The starting design is a nanobody (VHH) that sits against several helices and neighboring loops of its target, a STAS domain-containing protein from Pseudomonadota.

Target: MQFDITPLDEGISLVRLDGRMDSLGVDQIETRFTAAVVASNRHAVVDLSGVSFLASMGIRLFIANARAMDRKGRKMALFGASELIQGVLEAVAIDQIIPVASDQQQAVQALAA

Starting design: QLQLVESGGGLVQAGGSLRLSCTASGSVDIMGWFRQGPGKEREFVAYIFWDDGSSYYADSVKGRFTISRDNAKNTLYLQMNSLKSEDTAVYYCAALRFGGEILVVWGKGTRVTVSS

The structures and binding changes described here are all computed predictions, not measurements. Residues are numbered sequentially along each chain, rather than by an antibody scheme.

In and around the binder's CDR2 loop, D51 and D52 form salt bridges with target R60, while F49 rests on target S56, I59 and R60. Binder Y47 lies against target I63 and V92, and binder Y56 against target I63 and R67. From the framework, F34 meets target A93, and F44 meets target A93 and Q96. In CDR3, F98 covers target A55, S56 and V88, and I102 leans on target F53 and V88.

Problem: The first round makes the substitution D29T in the binder's CDR1. What follows from exchanging aspartate for threonine?

Solution: D29T is predicted to weaken binding. The aspartate only grazes target S56, and the variant cannot be placed reliably on the target. So faint a contact does not explain the loss, though a branched side chain may suit this loop poorly. The starting design is kept.

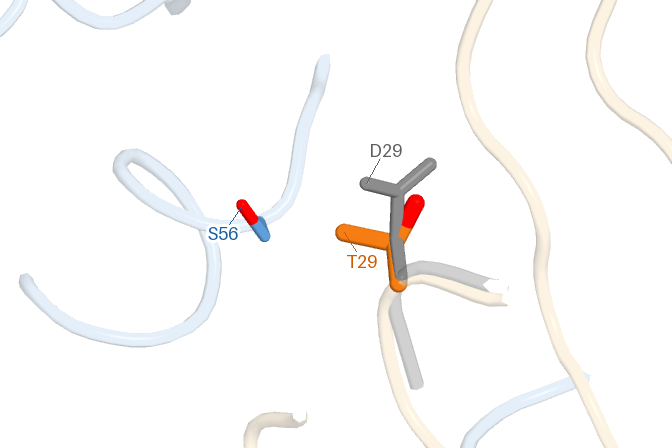
D29T is shown near target S56, with the old side chain in gray, the new one in orange and the target in blue. These views use one predicted model apiece and draw its polar contacts as dashes; the text goes by what most predictions agree on, which may be fewer bonds.

Problem: How does F49W, which enlarges an aromatic ring in CDR2, compare with the starting design?

Solution: Predicted binding is reduced, so F49 stays. The phenylalanine fits against the target helix at S56, I59 and R60. Tryptophan may be too bulky for that space, although the uncertain pose leaves its contacts unknown.

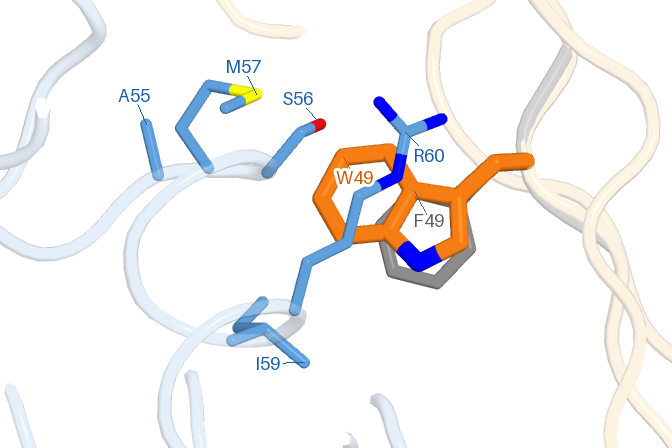
F49W is laid onto the earlier design's pose, beside target A55, S56, M57, I59 and R60.

Problem: D52W trades an acidic CDR2 residue for a large aromatic one. How does it fare?

Solution: The calculation disfavors it, and D52 is retained. Tryptophan cannot reproduce the aspartate's salt bridge with target R60. Aromatic rings can stack against arginine, but no dependable pose emerges to show that here, and the lost charge pairing is the likely cost.

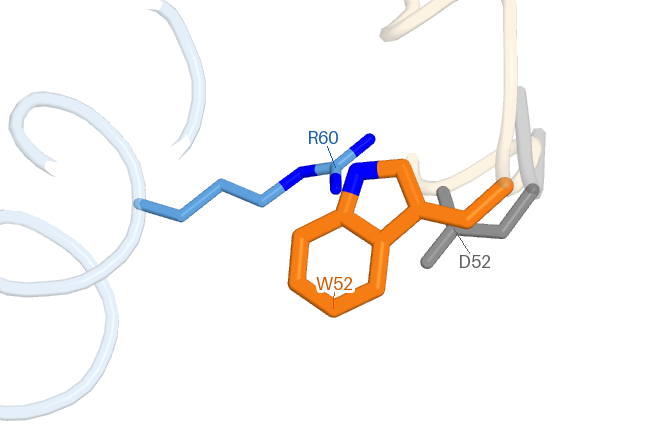
D52W is overlaid on the earlier design's pose, next to target R60.

Problem: What does F49L do by putting a smaller, aliphatic side chain in CDR2?

Solution: Predicted binding is weaker, and the substitution is dropped. Leucine is hydrophobic but lacks the flat ring that lies on target S56, I59 and R60, and its own placement is unclear. With both tryptophan and leucine disfavored, this site seems to select for shape as well as hydrophobicity.

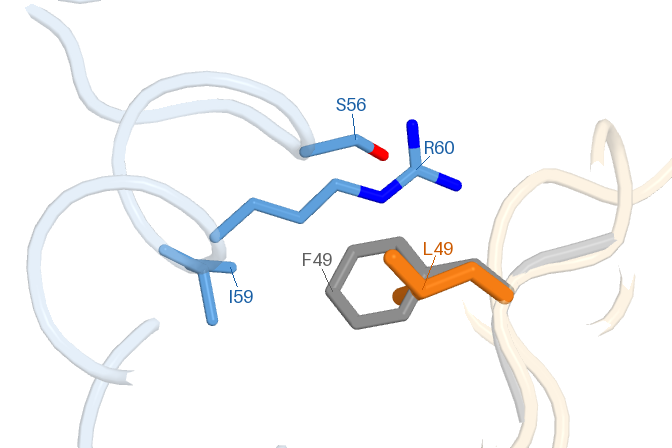
F49L is set onto the earlier design's pose, with target S56, I59 and R60.

Problem: Y47P/F49T replaces two binder aromatics with proline and threonine. What is the result?

Solution: The pair is predicted to diminish binding and is not kept. It removes the tyrosine from target I63 and V92 and the phenylalanine from target S56, I59 and R60, leaving no trustworthy pose. Proline may also disturb the binder's strand, but the two effects cannot be separated.

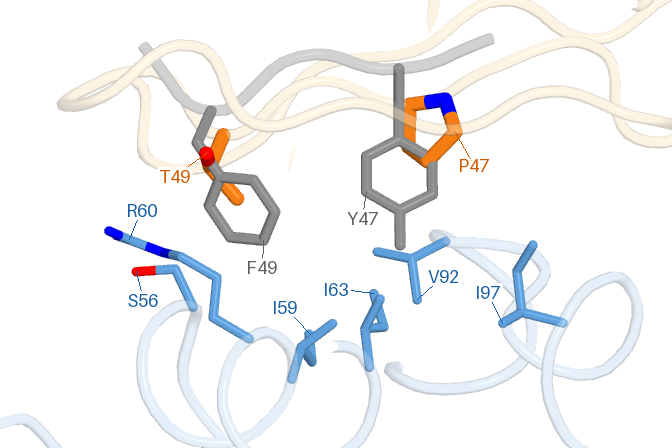
Y47P/F49T appears with target S56, I59, R60, I63, V92 and I97.

Problem: G99S gives a CDR3 glycine a small polar side chain. How does predicted binding respond?

Solution: Predicted binding is improved, making this the best design so far. Glycine just brushes target F53, and serine has no lasting contact with the target, but binder L96 now settles against target V88. The benefit may be indirect: serine allows fewer backbone conformations than glycine and could steady the loop.

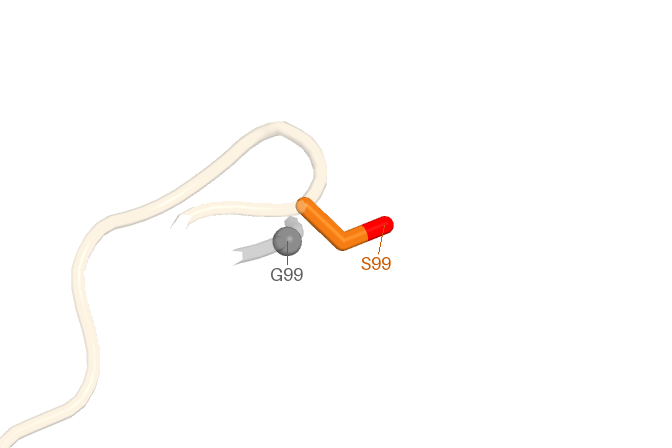
G99S is shown with no target residue near enough to be drawn.

Problem: With G99S carried forward, what comes of F49I/I102Q, which alters both CDR2 and CDR3?

Solution: Predicted binding is much weaker, and both substitutions are discarded. Beforehand, binder F49 contacts target S56 and R60, while binder I102 nestles among target F53, L84 and V88. The variant's pose is unresolved. Polar glutamine probably suits that oily patch badly, but losing the F49 ring could contribute too.

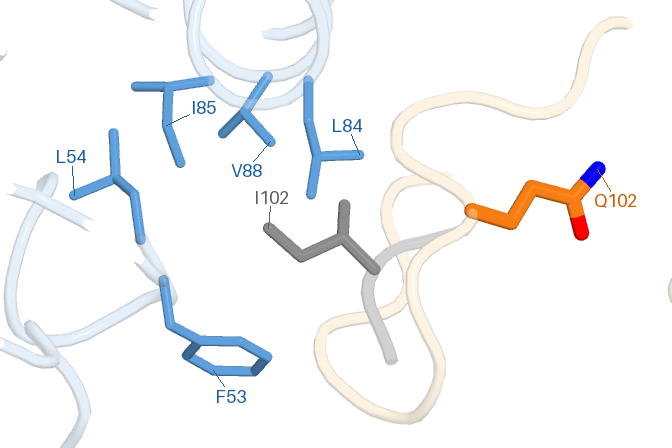
I102Q is laid onto the earlier design's pose, among target F53, L54, L84, I85 and V88.

Problem: D29N/V104I neutralizes a CDR1 charge and adds one carbon to a CDR3 side chain. How does it compare with the G99S design?

Solution: It is predicted to strengthen binding and becomes the best design so far. Binder V104 only skims target G87, V88 and A91, whereas isoleucine sits firmly against G87 and V88. Glycine leaves a hollow on a helix surface, which the extra carbon may fill. Binder N29 grazes target S56 as aspartate does, so the contacts point toward V104I, though neither substitution is tested alone.

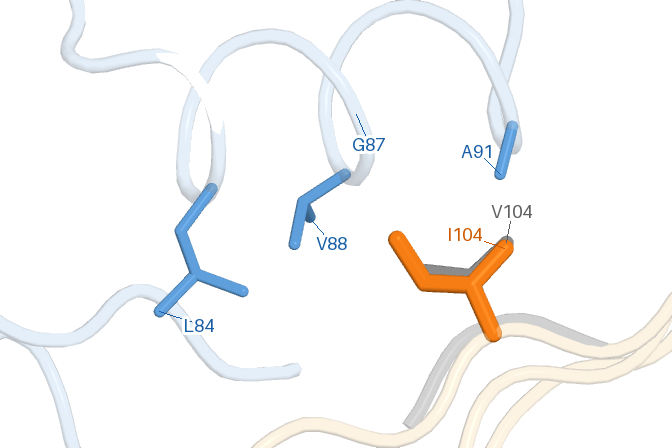
V104I is shown beside target L84, G87, V88 and A91.

Problem: In this updated design, I104M introduces a longer, unbranched side chain. What is the effect?

Solution: The calculation strongly disfavors it, so I104 remains. Methionine contacts target A91 instead of G87 and V88. Elsewhere, binder F34 loses target A91 and binder F98 loses target L54. The longer chain seems to overshoot the hollow and unsettle other parts of the interface.

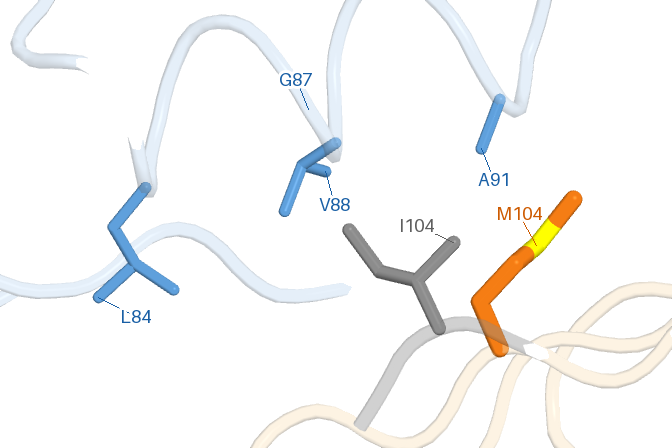
I104M is shown beside target L84, G87, V88 and A91.

Problem: S55A/E101K removes a hydroxyl in CDR2 and reverses a charge in CDR3. Where does that leave the design?

Solution: Predicted binding is essentially unchanged, and the pair is not adopted. Binder position 55 makes no consistent target contact as serine or alanine, and position 101 only brushes target F53 with either charge. Both appear peripheral to the interface.

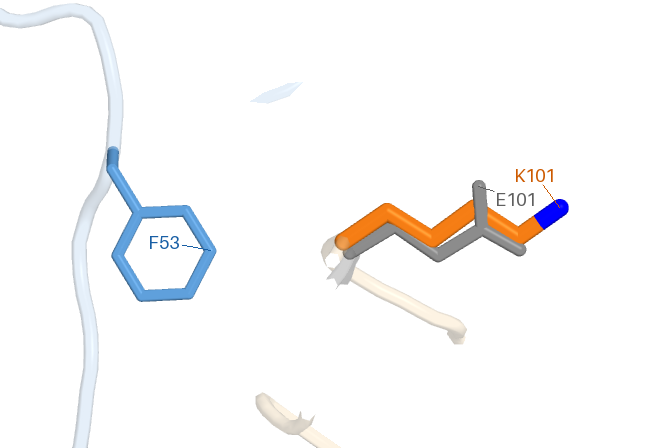
E101K is drawn with target F53.

Problem: How do the adjacent CDR2 substitutions S54T/S55A compare with the best design so far?

Solution: Predicted binding stays about the same, so neither is carried forward from this round. Threonine at binder position 54 keeps serine's glancing contact with target R60, and position 55 still has no steady partner. These conservative changes apparently offer the target nothing new.

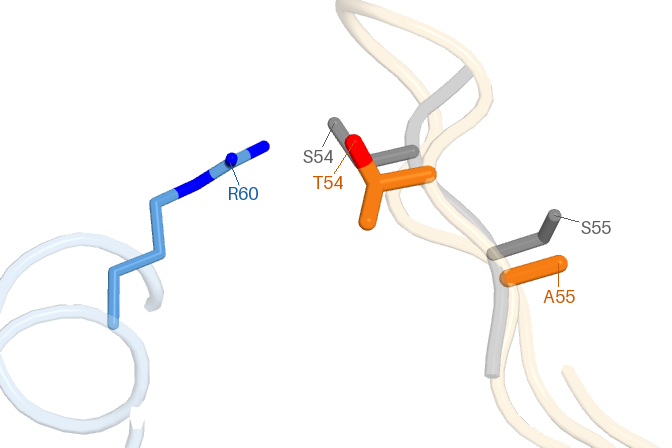
S54T/S55A is drawn with target R60.

Problem: What does the CDR3 charge reversal E101K do on its own?

Solution: Predicted binding is again about unchanged, and E101 stays. Glutamate and lysine both make only marginal contact with target F53, and neither forms a salt bridge to the target. This also argues against two large effects cancelling in S55A/E101K.

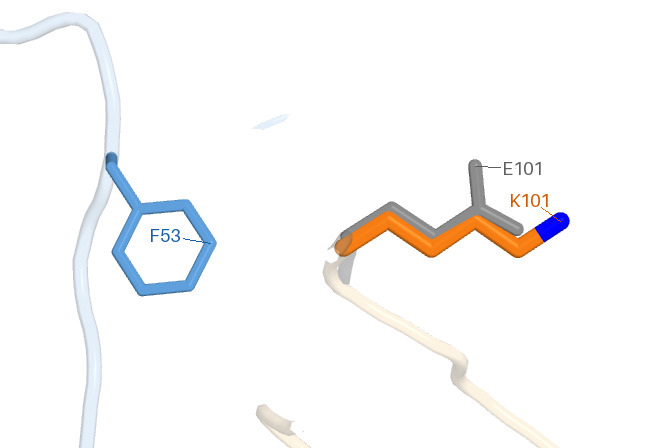
E101K is seen close up near target F53.

Problem: L96I/I102F reshapes two hydrophobic side chains in CDR3. How does the calculation judge it?

Solution: Predicted binding is sharply reduced, and the pair is rejected. Binder position 96 contacts target A91 either way, but F102 keeps only target V88, giving up the contacts that isoleucine makes with target F53 and L84. Binder I104 shifts from target G87 to A91, binder F34 loses target A91, and binder F98 loses target L54. A rigid ring may fit poorly and displace the loop, although L96I could share responsibility.

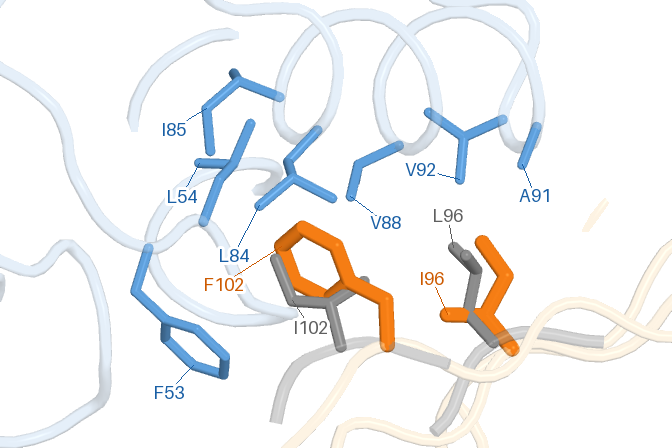
L96I/I102F appears among target F53, L54, L84, I85, V88, A91 and V92.

Problem: W50M/S54T exchanges a CDR2 tryptophan for methionine and adds a methyl group nearby. What happens?

Solution: The pair is predicted to boost binding and becomes the best design so far. The contacts do not explain why: binder position 50 has no stable target contact before or after, and position 54 still only grazes target R60. The neutral result for S54T/S55A hints that W50M matters, perhaps through loop shape, but no variant isolates it.

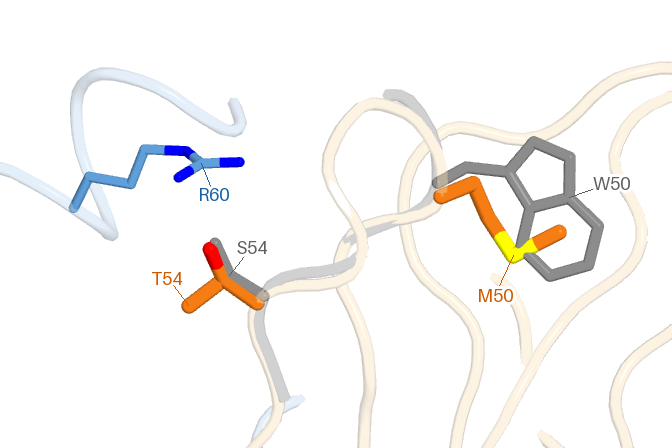
W50M/S54T is shown with target R60.

Problem: Building on that design, F98M/I102V puts two smaller hydrophobic residues in CDR3. How does it perform?

Solution: It is predicted to weaken binding greatly and is set aside. Binder F98 spreads across target F53, L54, A55, S56 and V88, and binder I102 adjoins it on target F53, L84 and V88. The variant has no reliable placement. Smaller side chains probably leave this patch poorly covered, though each substitution's share is unknown.

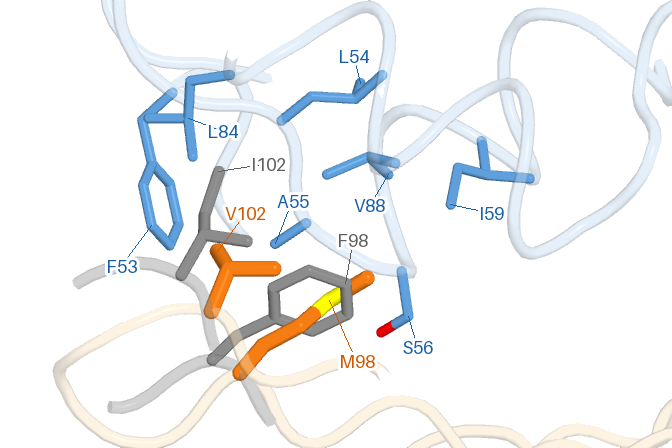
F98M/I102V appears with target F53, L54, A55, S56, I59, L84 and V88.

Problem: Y47E/D51L adds one acidic residue and removes another in the CDR2 region. What is the net effect?

Solution: Predicted binding is far weaker, so the best design so far stands. Binder Y47 rests on target V92 and binder D51 pairs with target R60, while the variant's contacts cannot be assigned with confidence. Glutamate would bring charge to a hydrophobic surface, and leucine cannot form a salt bridge. Either mismatch could account for the loss.

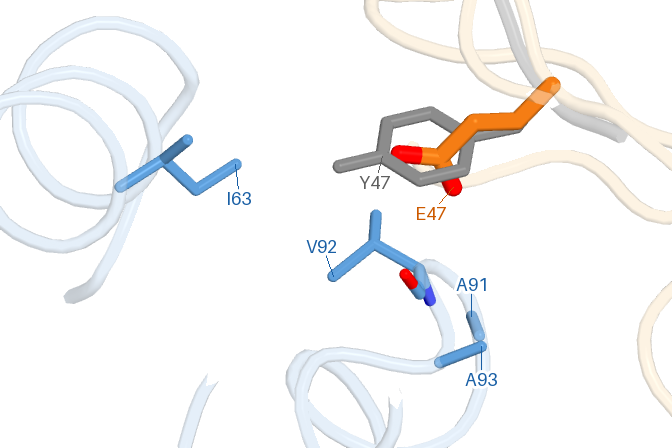
Y47E is overlaid on the earlier design's pose, near target I63, A91, V92 and A93.

The best design overall carries D29N/W50M/S54T/G99S/V104I. Its predicted binding is much stronger than that of the starting design, and its interface is modelled with moderate confidence.

Final design: QLQLVESGGGLVQAGGSLRLSCTASGSVNIMGWFRQGPGKEREFVAYIFMDDGTSYYADSVKGRFTISRDNAKNTLYLQMNSLKSEDTAVYYCAALRFSGEILIVWGKGTRVTVSS

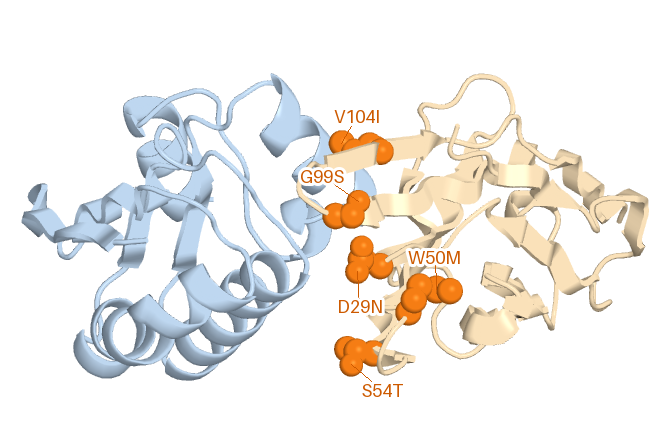
The whole final complex is shown with the target in pale blue, the binder in pale orange and the side chains that differ from the start as orange spheres.

Against this target, the predictions favor close hydrophobic coverage of the patch around target F53, L84 and V88. In the binder, that means phenylalanine at 98, isoleucine at 102 and leucine at 96, with isoleucine at 104 over target G87. They also favor keeping binder D51 and D52 paired with target R60, and phenylalanine at 49 beside them. Binder Y47 covers target V92, while binder F34, F44 and Y56 extend the aromatic contact surface, though those three are untested.

Binder positions 55 and 101 appear tolerant, and loop residues with little target contact are worth varying, as G99S suggests. The predictions disfavor resizing binder F49, threonine at 29 and methionine at 104, along with variants that remove either acid facing target R60 or replace binder Y47, F98 or I102. At the main hydrophobic contacts, the predictions favor a matching shape over added bulk.